The starting design is a 63-residue minibinder that lays its second and third helices against a largely helical face of its target, a nucleotidyltransferase. The structures are computed, so every effect on binding is a prediction rather than a measurement.

Target sequence: MSKPNRDWKLLILDILESINKIERYTEGMDYELFEKAEQTKDAVVRNLEIIGEASSKIPKDIQQKYNHIPWGKIIAMRNRMIHGYFTIDYRIVWKIIKEDLPELKEQLEQTLKKEKG

Starting binder sequence: QIDIDALIERYGFETPEELMDALFMSKPGDPKFPGLSAQEWNEAVMVLDEILEEMAAEMEAAQ

Backbone model:
């Protein structure tokens, strides 16, 4: 039987790994370069899906304890990126990369520090 | 459960989509939404995501 705190901390580490991958894949890009980089776009969307799925598996009591983290946005962003027949709005993807992920990374790192044990 | 219709009226929007767009451009505890706690912000976004997904699915099925 697994330890509850250890299990959700592993989900946090998975989220952080995917954020780090996105940062690495998009390093040095502006939106114009990103919009044309089909392989990078696919890899970014894949990692955003991983982030959302891992976030949805974090226990609700943990999400409520750290409610300054925008769990709702992170879980909802897949649907916000994909409309109709799997059409992706890469302007929204780019906004998430530049505005949301850096703050999320910091918030998750602080959460792990508080729950060290 | 958070009352989405009440929030639409409270913050001066007309549709769930307008409220969701505004929330998505904000963060938990954002002063743009006075009286909305960080927990309520997260709940509202999650409930709106479900509502909008159901509305989109219903429109596709009607085609």
């Amino acid at each position: 039987m697994s330890k509850p705190n250890r299990d959700w901390k592993l989900l946090i580490l998975d989220i952080l790994e995917s954020i780090n991958k996105i940062e690495r894949y998009t390093e040095g890009m502006d939106y114009e370069l990103f919009e044309k980089a089909e392989q990078t776009k696919d890899a970014v969307v894949r990692n955003l899906e991983i982030i959302g799925e891992a976030s949805s598996k974090i226990p609700k009591d943990i999400q409520q304890k750290y409610n300054h983290i925008p769990w709702g946005k992170i879980i909802a962003m897949r649907n916000r990126m994909i409309h109709g027949y799997f059409t992706i709005d890469y302007r929204i993807v780019w906004k998430i990369i530049k505005e949301d992920l850096p703050e999320l990374k910091e918030q998750l790192e602080q959460t792990l520090k508080k729950e060290k044990g | 459960q958070i009352d989405i219709d009440a929030l639409i009226e409270r913050y001066g929007f007309e549709t769930p989509e307008e409220l969701m767009d505004a929330l998505f451009m904000s963060k938990p505890g954002d002063p743009k939404f006075p009286g909305l706690s960080a927990q309520e912000w997260n709940e509202a976004v999650m409930v709106l995501d479900e509502i909008l997904e159901e509305m989109a699915a219903e429109m596709e099925a009607a085609q």

From the binder's second helix, Phe24 rests against the target's Lys73, Met77 and Arg80. Binder Met20 also meets that arginine, Asp21 forms a salt bridge with it, and Met25 leans on target Lys95. Binder Phe24 and Ser26 make backbone hydrogen bonds to target Lys73. Along the third helix, Trp41 covers target Pro70 and Lys73, Asn42 hydrogen bonds to the target's main chain, Val45 and Met46 lie over target Gly72, and Asp49 reaches target Asn79. Each round edits the best binder so far, called the baseline.

Round 1 changes Phe24 to Val, Ala38 to Ile and Val45 to Ile. Against this target, the variant is predicted to be a far worse binder than the baseline. It cannot be placed reliably, so there are no new contacts to read. Valine may be too short to replace the phenyl ring, but the effects of the edits cannot be separated.

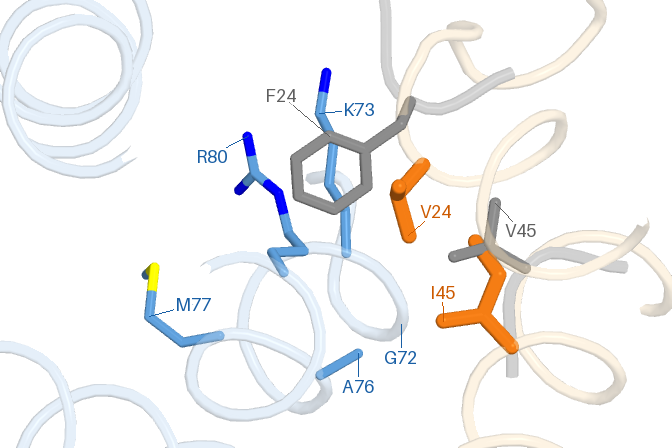
Phe24 to Val and Val45 to Ile, with old side chains in gray, new ones in orange, and target Gly72, Lys73, Ala76, Met77 and Arg80 in blue. Throughout, dashed lines are the polar contacts of just the one model drawn; the text counts only contacts that most of the models share.

Round 2 changes Asp49 to Gly. The predicted effect is reduced engagement of the target. The aspartate lies against target Ala76 and hydrogen bonds to Asn79, whereas glycine only grazes Asn79, and the binder shifts. The missing side chain is a likely cause, and glycine's flexibility may also loosen the helix.

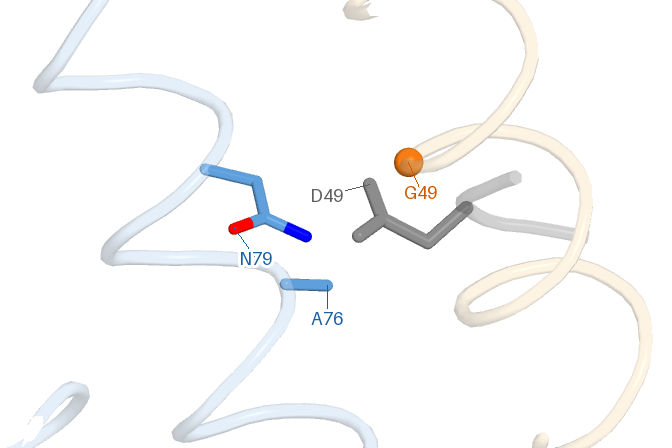
Asp49 to Gly, beside target Ala76 and Asn79.

Round 3 combines Asp21 to Asn, Phe24 to Asn and Glu60 to Asp. Modelled binding trails far behind that of the baseline, and no dependable arrangement of the complex emerges. Binder Glu60 has no lasting contact to lose, so suspicion falls on the other edits, which remove a negative charge and an aromatic ring from beside target Arg80.

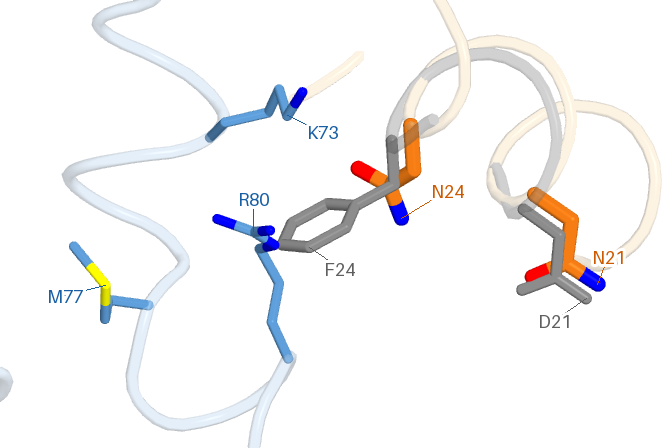
Phe24 to Asn and Asp21 to Asn, with target Lys73, Met77 and Arg80.

Round 4 changes Gln39 to Ala. In this variant, predicted recognition of the target is about equal to the baseline's. Glutamine skims target Gln64 and Asn67, and alanine settles against Asn67. Little seems to depend on this peripheral exchange, and the starting design remains the baseline.

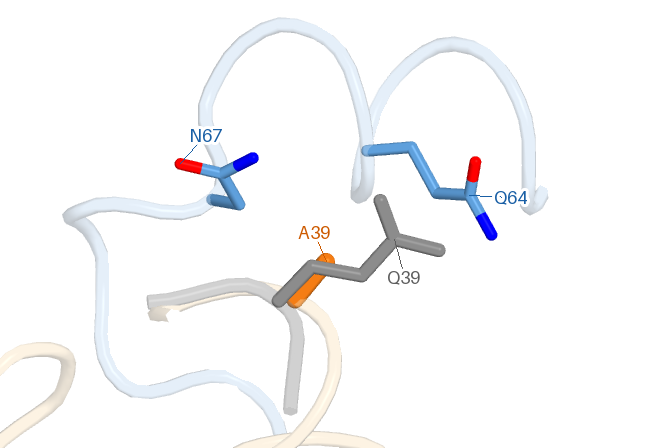
Gln39 to Ala, near target Gln64 and Asn67.

Round 5 pairs Val45 to Phe with Met46 to Phe. Together they push predicted binding upward, and both are carried forward. Where valine meets only target Gly72, Phe45 spreads over Lys73 and Ala76 as well. Phe46 keeps methionine's contacts with target Trp71 and Gly72 and adds Ile75. Glycine and alanine leave a shallow patch on a helix, which broad rings probably cover well, although neither edit can be credited alone. Elsewhere, binder Lys27 gains a salt bridge to target Asp100, binder Asp21 and Met25 reach target Ile92, and binder Pro28 and Ala38 lose contacts.

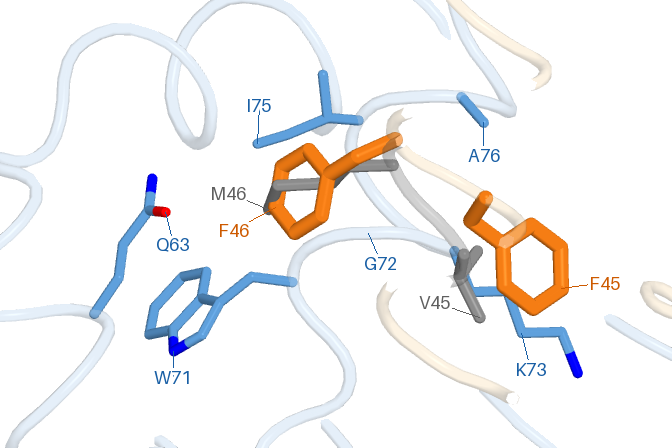
Val45 to Phe and Met46 to Phe, with target Trp71, Gly72, Lys73, Ile75 and Ala76.

Round 6 changes Met20 to Glu. The computed effect is improved engagement, and the variant becomes the baseline. Methionine, which by now rests on target Ala76, gives way to a glutamate that lies along target Arg80 and forms a salt bridge with it. An arginine can pair with more than one carboxylate, so Glu20 plausibly reinforces the binder's Asp21. Binder Glu53 also comes into contact with target His83.

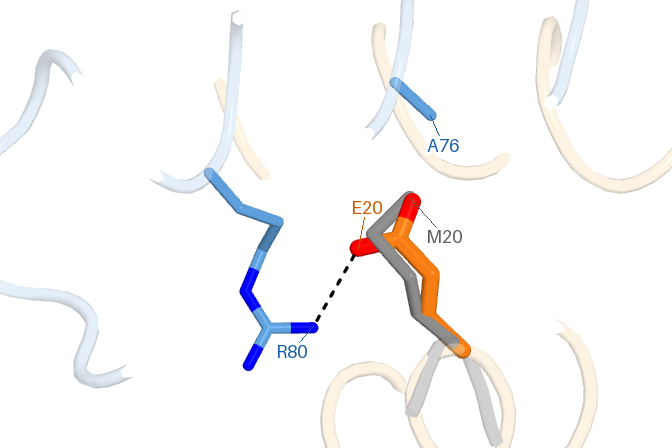
Met20 to Glu, beside target Ala76 and Arg80.

Round 7 changes Glu17 to Asp. Predicted binding resembles that of the baseline, and the edit is not kept. Either acid touches target Phe86. Binder Met55 and Glu60 pick up contacts with target Phe86 and Tyr85, respectively, without evident benefit.

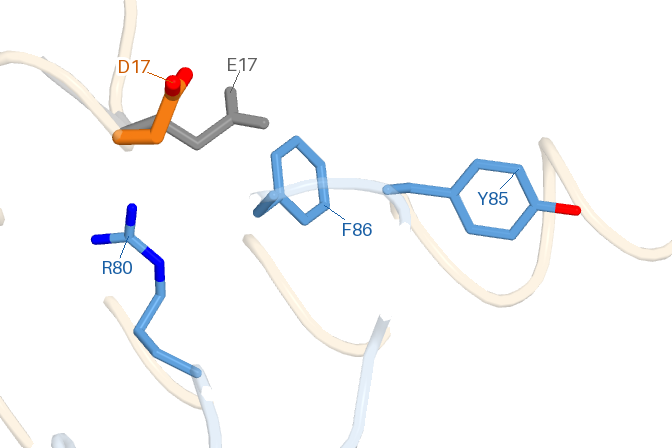
Glu17 to Asp, with target Arg80, Tyr85 and Phe86.

Round 8 brings Glu17 to Ile, Asn42 to Asp and Glu60 to Arg. In this variant, modelled recognition improves over the baseline, and all three edits are adopted. Ile17 retains the contact with target Phe86 and adds Arg80. Asn42, at this stage, hydrogen bonds to the backbone of target Gly72; Asp42 bonds to that of Lys73 too and rests on Pro70. A carboxylate generally suits the exposed amide groups at the start of a helix. Arg60 lies against target Tyr85, where glutamate only brushed His83, and binder Met55 and Met59 close on target Phe86. Any of these changes could contribute.

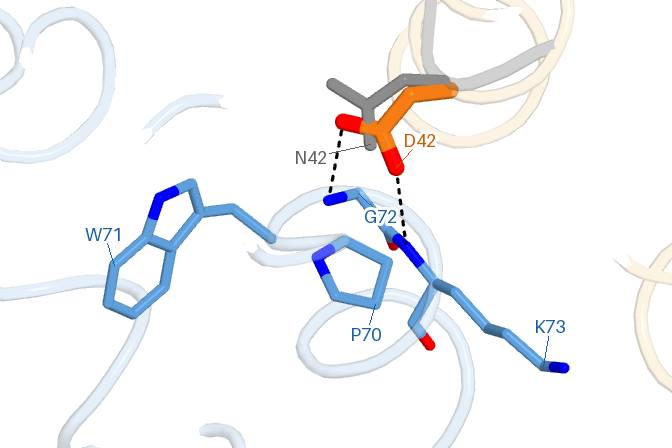
Asn42 to Asp, with target Pro70, Trp71, Gly72 and Lys73.

Round 9 changes Trp41 to Asp. This pushes predicted binding sharply downward, and the baseline stands. Tryptophan covers target Pro70 and Lys73, while the aspartate variant has no well-defined position on the target. A small charged group presumably cannot replace an indole laid against a proline ring and a lysine's hydrocarbon stem.

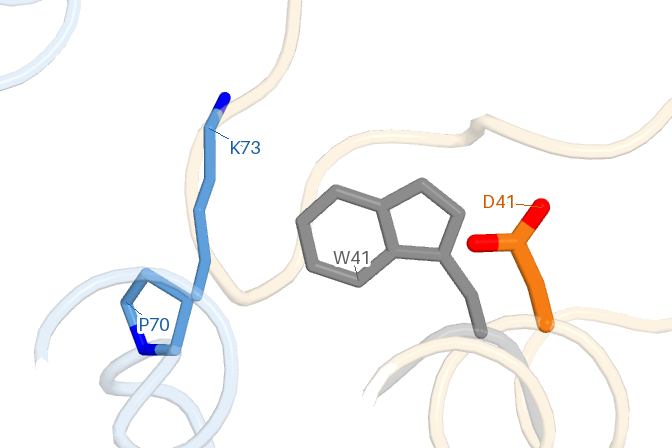
Trp41 to Asp, with the variant laid onto the baseline's pose beside target Pro70 and Lys73.

Round 10 pairs Ser26 to Trp with Phe46 to Ala. The prediction is a large regression from the baseline. Neither new residue keeps a stable contact, so the backbone hydrogen bond to target Lys73 goes, along with the ring's cover of target Trp71, Gly72 and Ile75. Either loss could matter, and a new salt bridge from binder Lys27 to target Glu99 does not compensate.

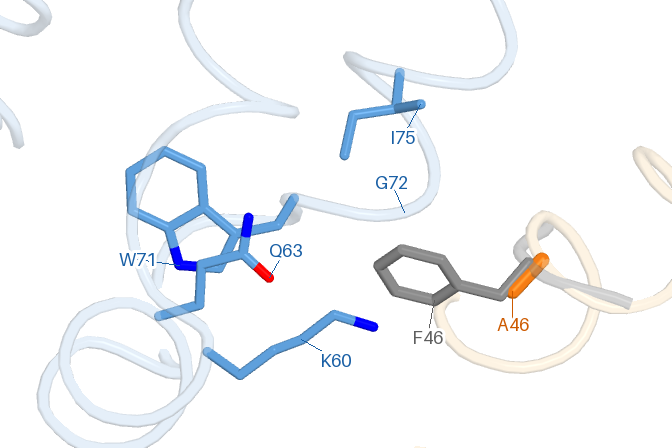
Phe46 to Ala, with target Gln63, Trp71, Gly72 and Ile75.

Round 11 changes Asp21 to Ile. Against the target, this variant is expected to be a far worse binder than the baseline. Aspartate pairs with target Arg80 and touches Ile92; isoleucine loses the salt bridge and scarcely reaches Ile92. Binder Asp49 now pairs with the arginine, while binder Ile17 loses touch with it. This suggests that the placement of the charge matters, since a bridge from the other helix is no substitute.

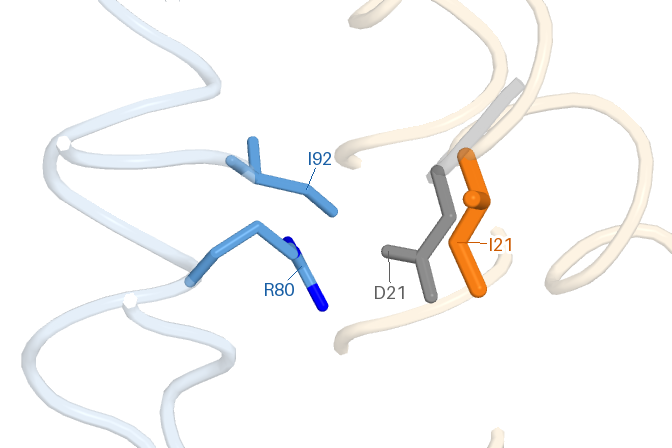
Asp21 to Ile, beside target Arg80 and Ile92.

Round 12 changes Met25 to Leu. Predicted engagement is comparable to the baseline's, and methionine stays. Both side chains sit against target Ile92 and Lys95, and the leucine adds a backbone hydrogen bond to Lys95. Either medium-sized nonpolar residue appears adequate.

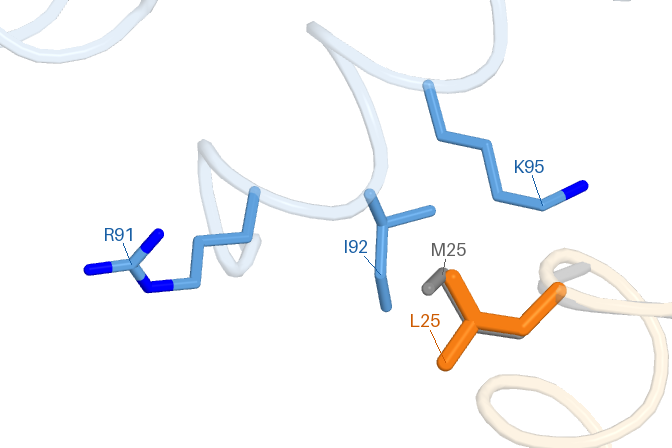
Met25 to Leu, with target Arg91, Ile92 and Lys95.

Round 13 changes Trp41 to Lys. Computed binding falls far short of the baseline's. Lysine holds neither target Pro70 nor Lys73, and the backbone hydrogen bonds from binder Phe24 and Ser26 to target Lys73 also disappear. Since both charges fare badly here, loss of the indole is a better explanation than repulsion alone. The ring may help hold the target lysine where those bonds can form.

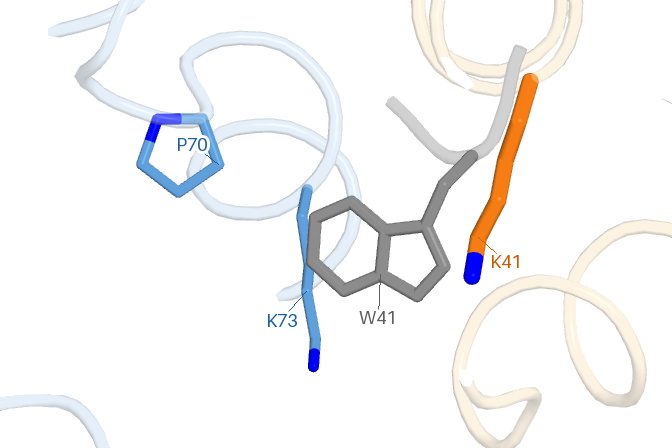
Trp41 to Lys, beside target Pro70 and Lys73.

Round 14 combines Phe46 to Tyr, Asp49 to Ser and Arg60 to Glu. The set leaves predicted binding essentially where it was and is not adopted. Tyrosine stays on target Trp71 and Gly72, trading Ile75 for a hydrogen bond to Gln63. Serine preserves the hydrogen bond to target Asn79 without aspartate's packing, and glutamate all but loses target Tyr85. The retained ring and hydrogen bond may suffice, though gains and losses could also cancel.

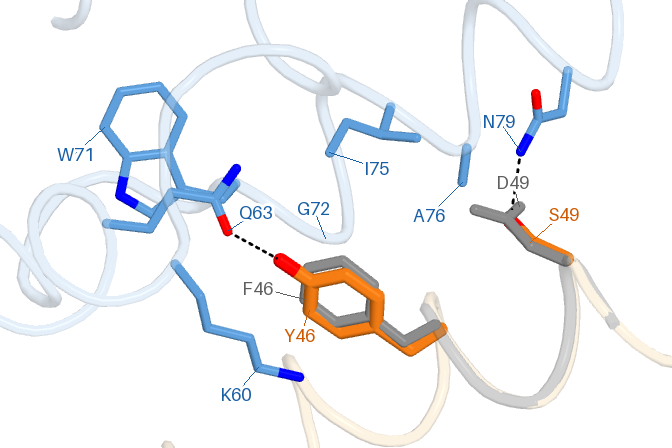
Phe46 to Tyr and Asp49 to Ser, with target Gln63, Trp71, Gly72, Ile75, Ala76 and Asn79.

Round 15 changes Phe45 to Trp. The prediction is no appreciable change from the baseline, which is retained. The larger ring covers the same target residues, Gly72, Lys73 and Ala76. Binder Phe24 gains a backbone hydrogen bond to target Lys95, but binder Asp42 loses its hold on target Pro70 and the nearby main chain. The extra bulk seems to offer no net advantage.

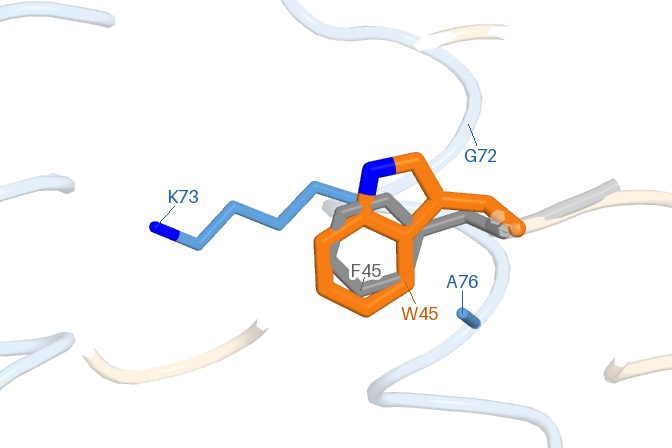
Phe45 to Trp, with target Gly72, Lys73 and Ala76.

Round 16 brings Glu20 to Gln, Leu23 to Tyr and Asp42 to Ile. The variant is predicted to be a far worse binder of the target than the baseline. Glutamine reduces the salt bridge with target Arg80 to a hydrogen bond, and tyrosine, like leucine, hardly meets target Lys73. Isoleucine cannot accept aspartate's hydrogen bonds and finds no lasting contact, while binder Trp41 slips off target Pro70. The lost carboxylates are the likelier causes, in unknown proportion.

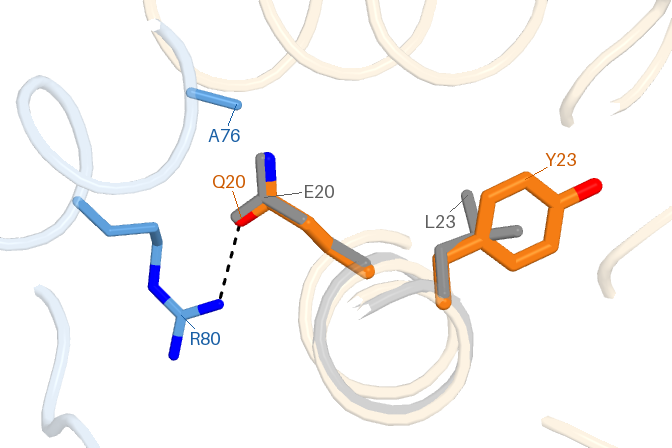
Glu20 to Gln and Leu23 to Tyr, with target Ala76 and Arg80.

Round 17 combines Phe24 to Met, Phe46 to Leu and Asp49 to Met. Their modelled effect is reduced engagement. Met24 keeps most of the ring's contacts but loses target Arg80. Leu46 holds target Gly72 without Trp71 or Ile75, and Met49 touches target Ile75 and Asn79 without the hydrogen bond. Several modest losses may be adding up.

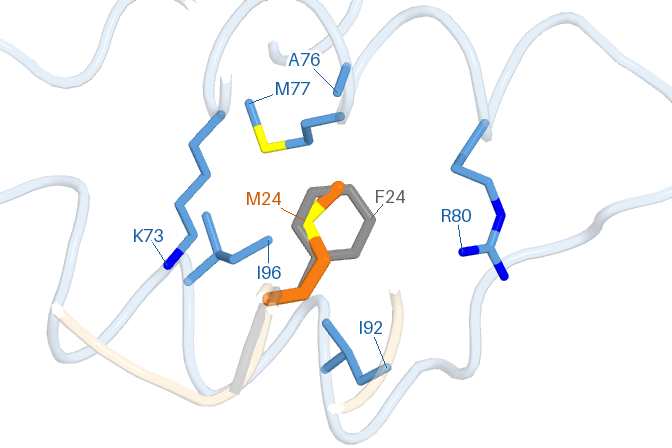
Phe24 to Met, among target Lys73, Ala76, Met77, Arg80 and Ile92.

Round 18 changes Ile17 to Trp, Phe45 to Ile and Ala56 to Ile. Predicted binding trails the baseline's by a wide margin, and the placement is too uncertain for contacts to explain why. Binder Ile17 and Ala56 both adjoin target Phe86, where larger residues might crowd, and the loss of the ring over target Gly72 could also be costly.

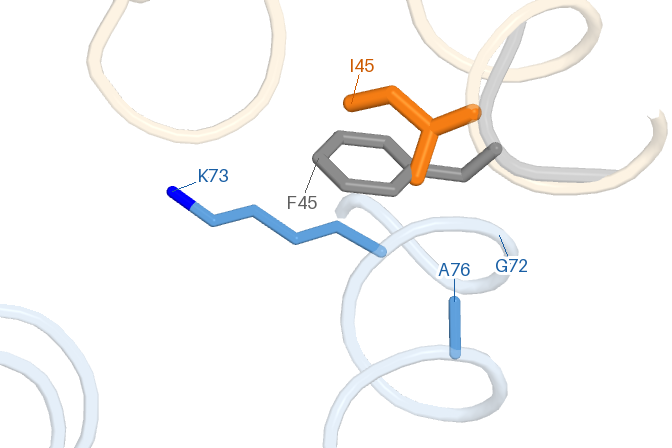
Phe45 to Ile, with target Gly72, Lys73 and Ala76.

The best design overall is the one from round 8, which is predicted to bind far better than the start. It carries Glu17 to Ile, Met20 to Glu, Asn42 to Asp, Val45 to Phe, Met46 to Phe and Glu60 to Arg.

Final binder sequence: QIDIDALIERYGFETPIELEDALFMSKPGDPKFPGLSAQEWDEAFFVLDEILEEMAAEMRAAQ

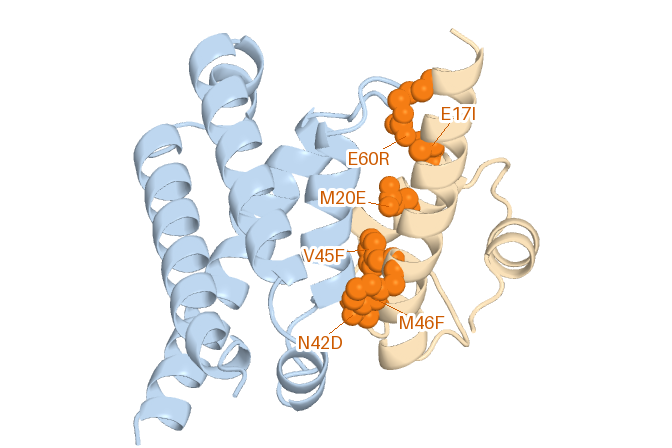
The final complex, with the target in pale blue, the binder in pale orange, and side chains that differ from the start as orange spheres.

For this target, the predictions favor aromatic side chains over the stretch from its Pro70 to Met77. Binder Trp41 has the most direct support, and Phe24, Phe45 and Phe46 complete the cover, although the evidence for them comes from combined edits. Tryptophan is tolerated at binder position 45, as is tyrosine at 46 in the combination tried.

They also favor acids at binder positions 20 and 21 facing target Arg80, a hydrogen bond acceptor such as aspartate at 42 facing the target's main chain, and a small polar residue at 49 for target Asn79. Methionine or leucine serves at binder position 25, and nonpolar residues at 17, 52, 55, 56 and 59 surround target Phe86. The changes to avoid are a charged residue in place of binder Trp41, loss of the acid at 21 and glycine at 49. With less certainty about the individual edits, the predictions also argue against giving up the rings at 24, 45 and 46 or the carboxylates at 20 and 42.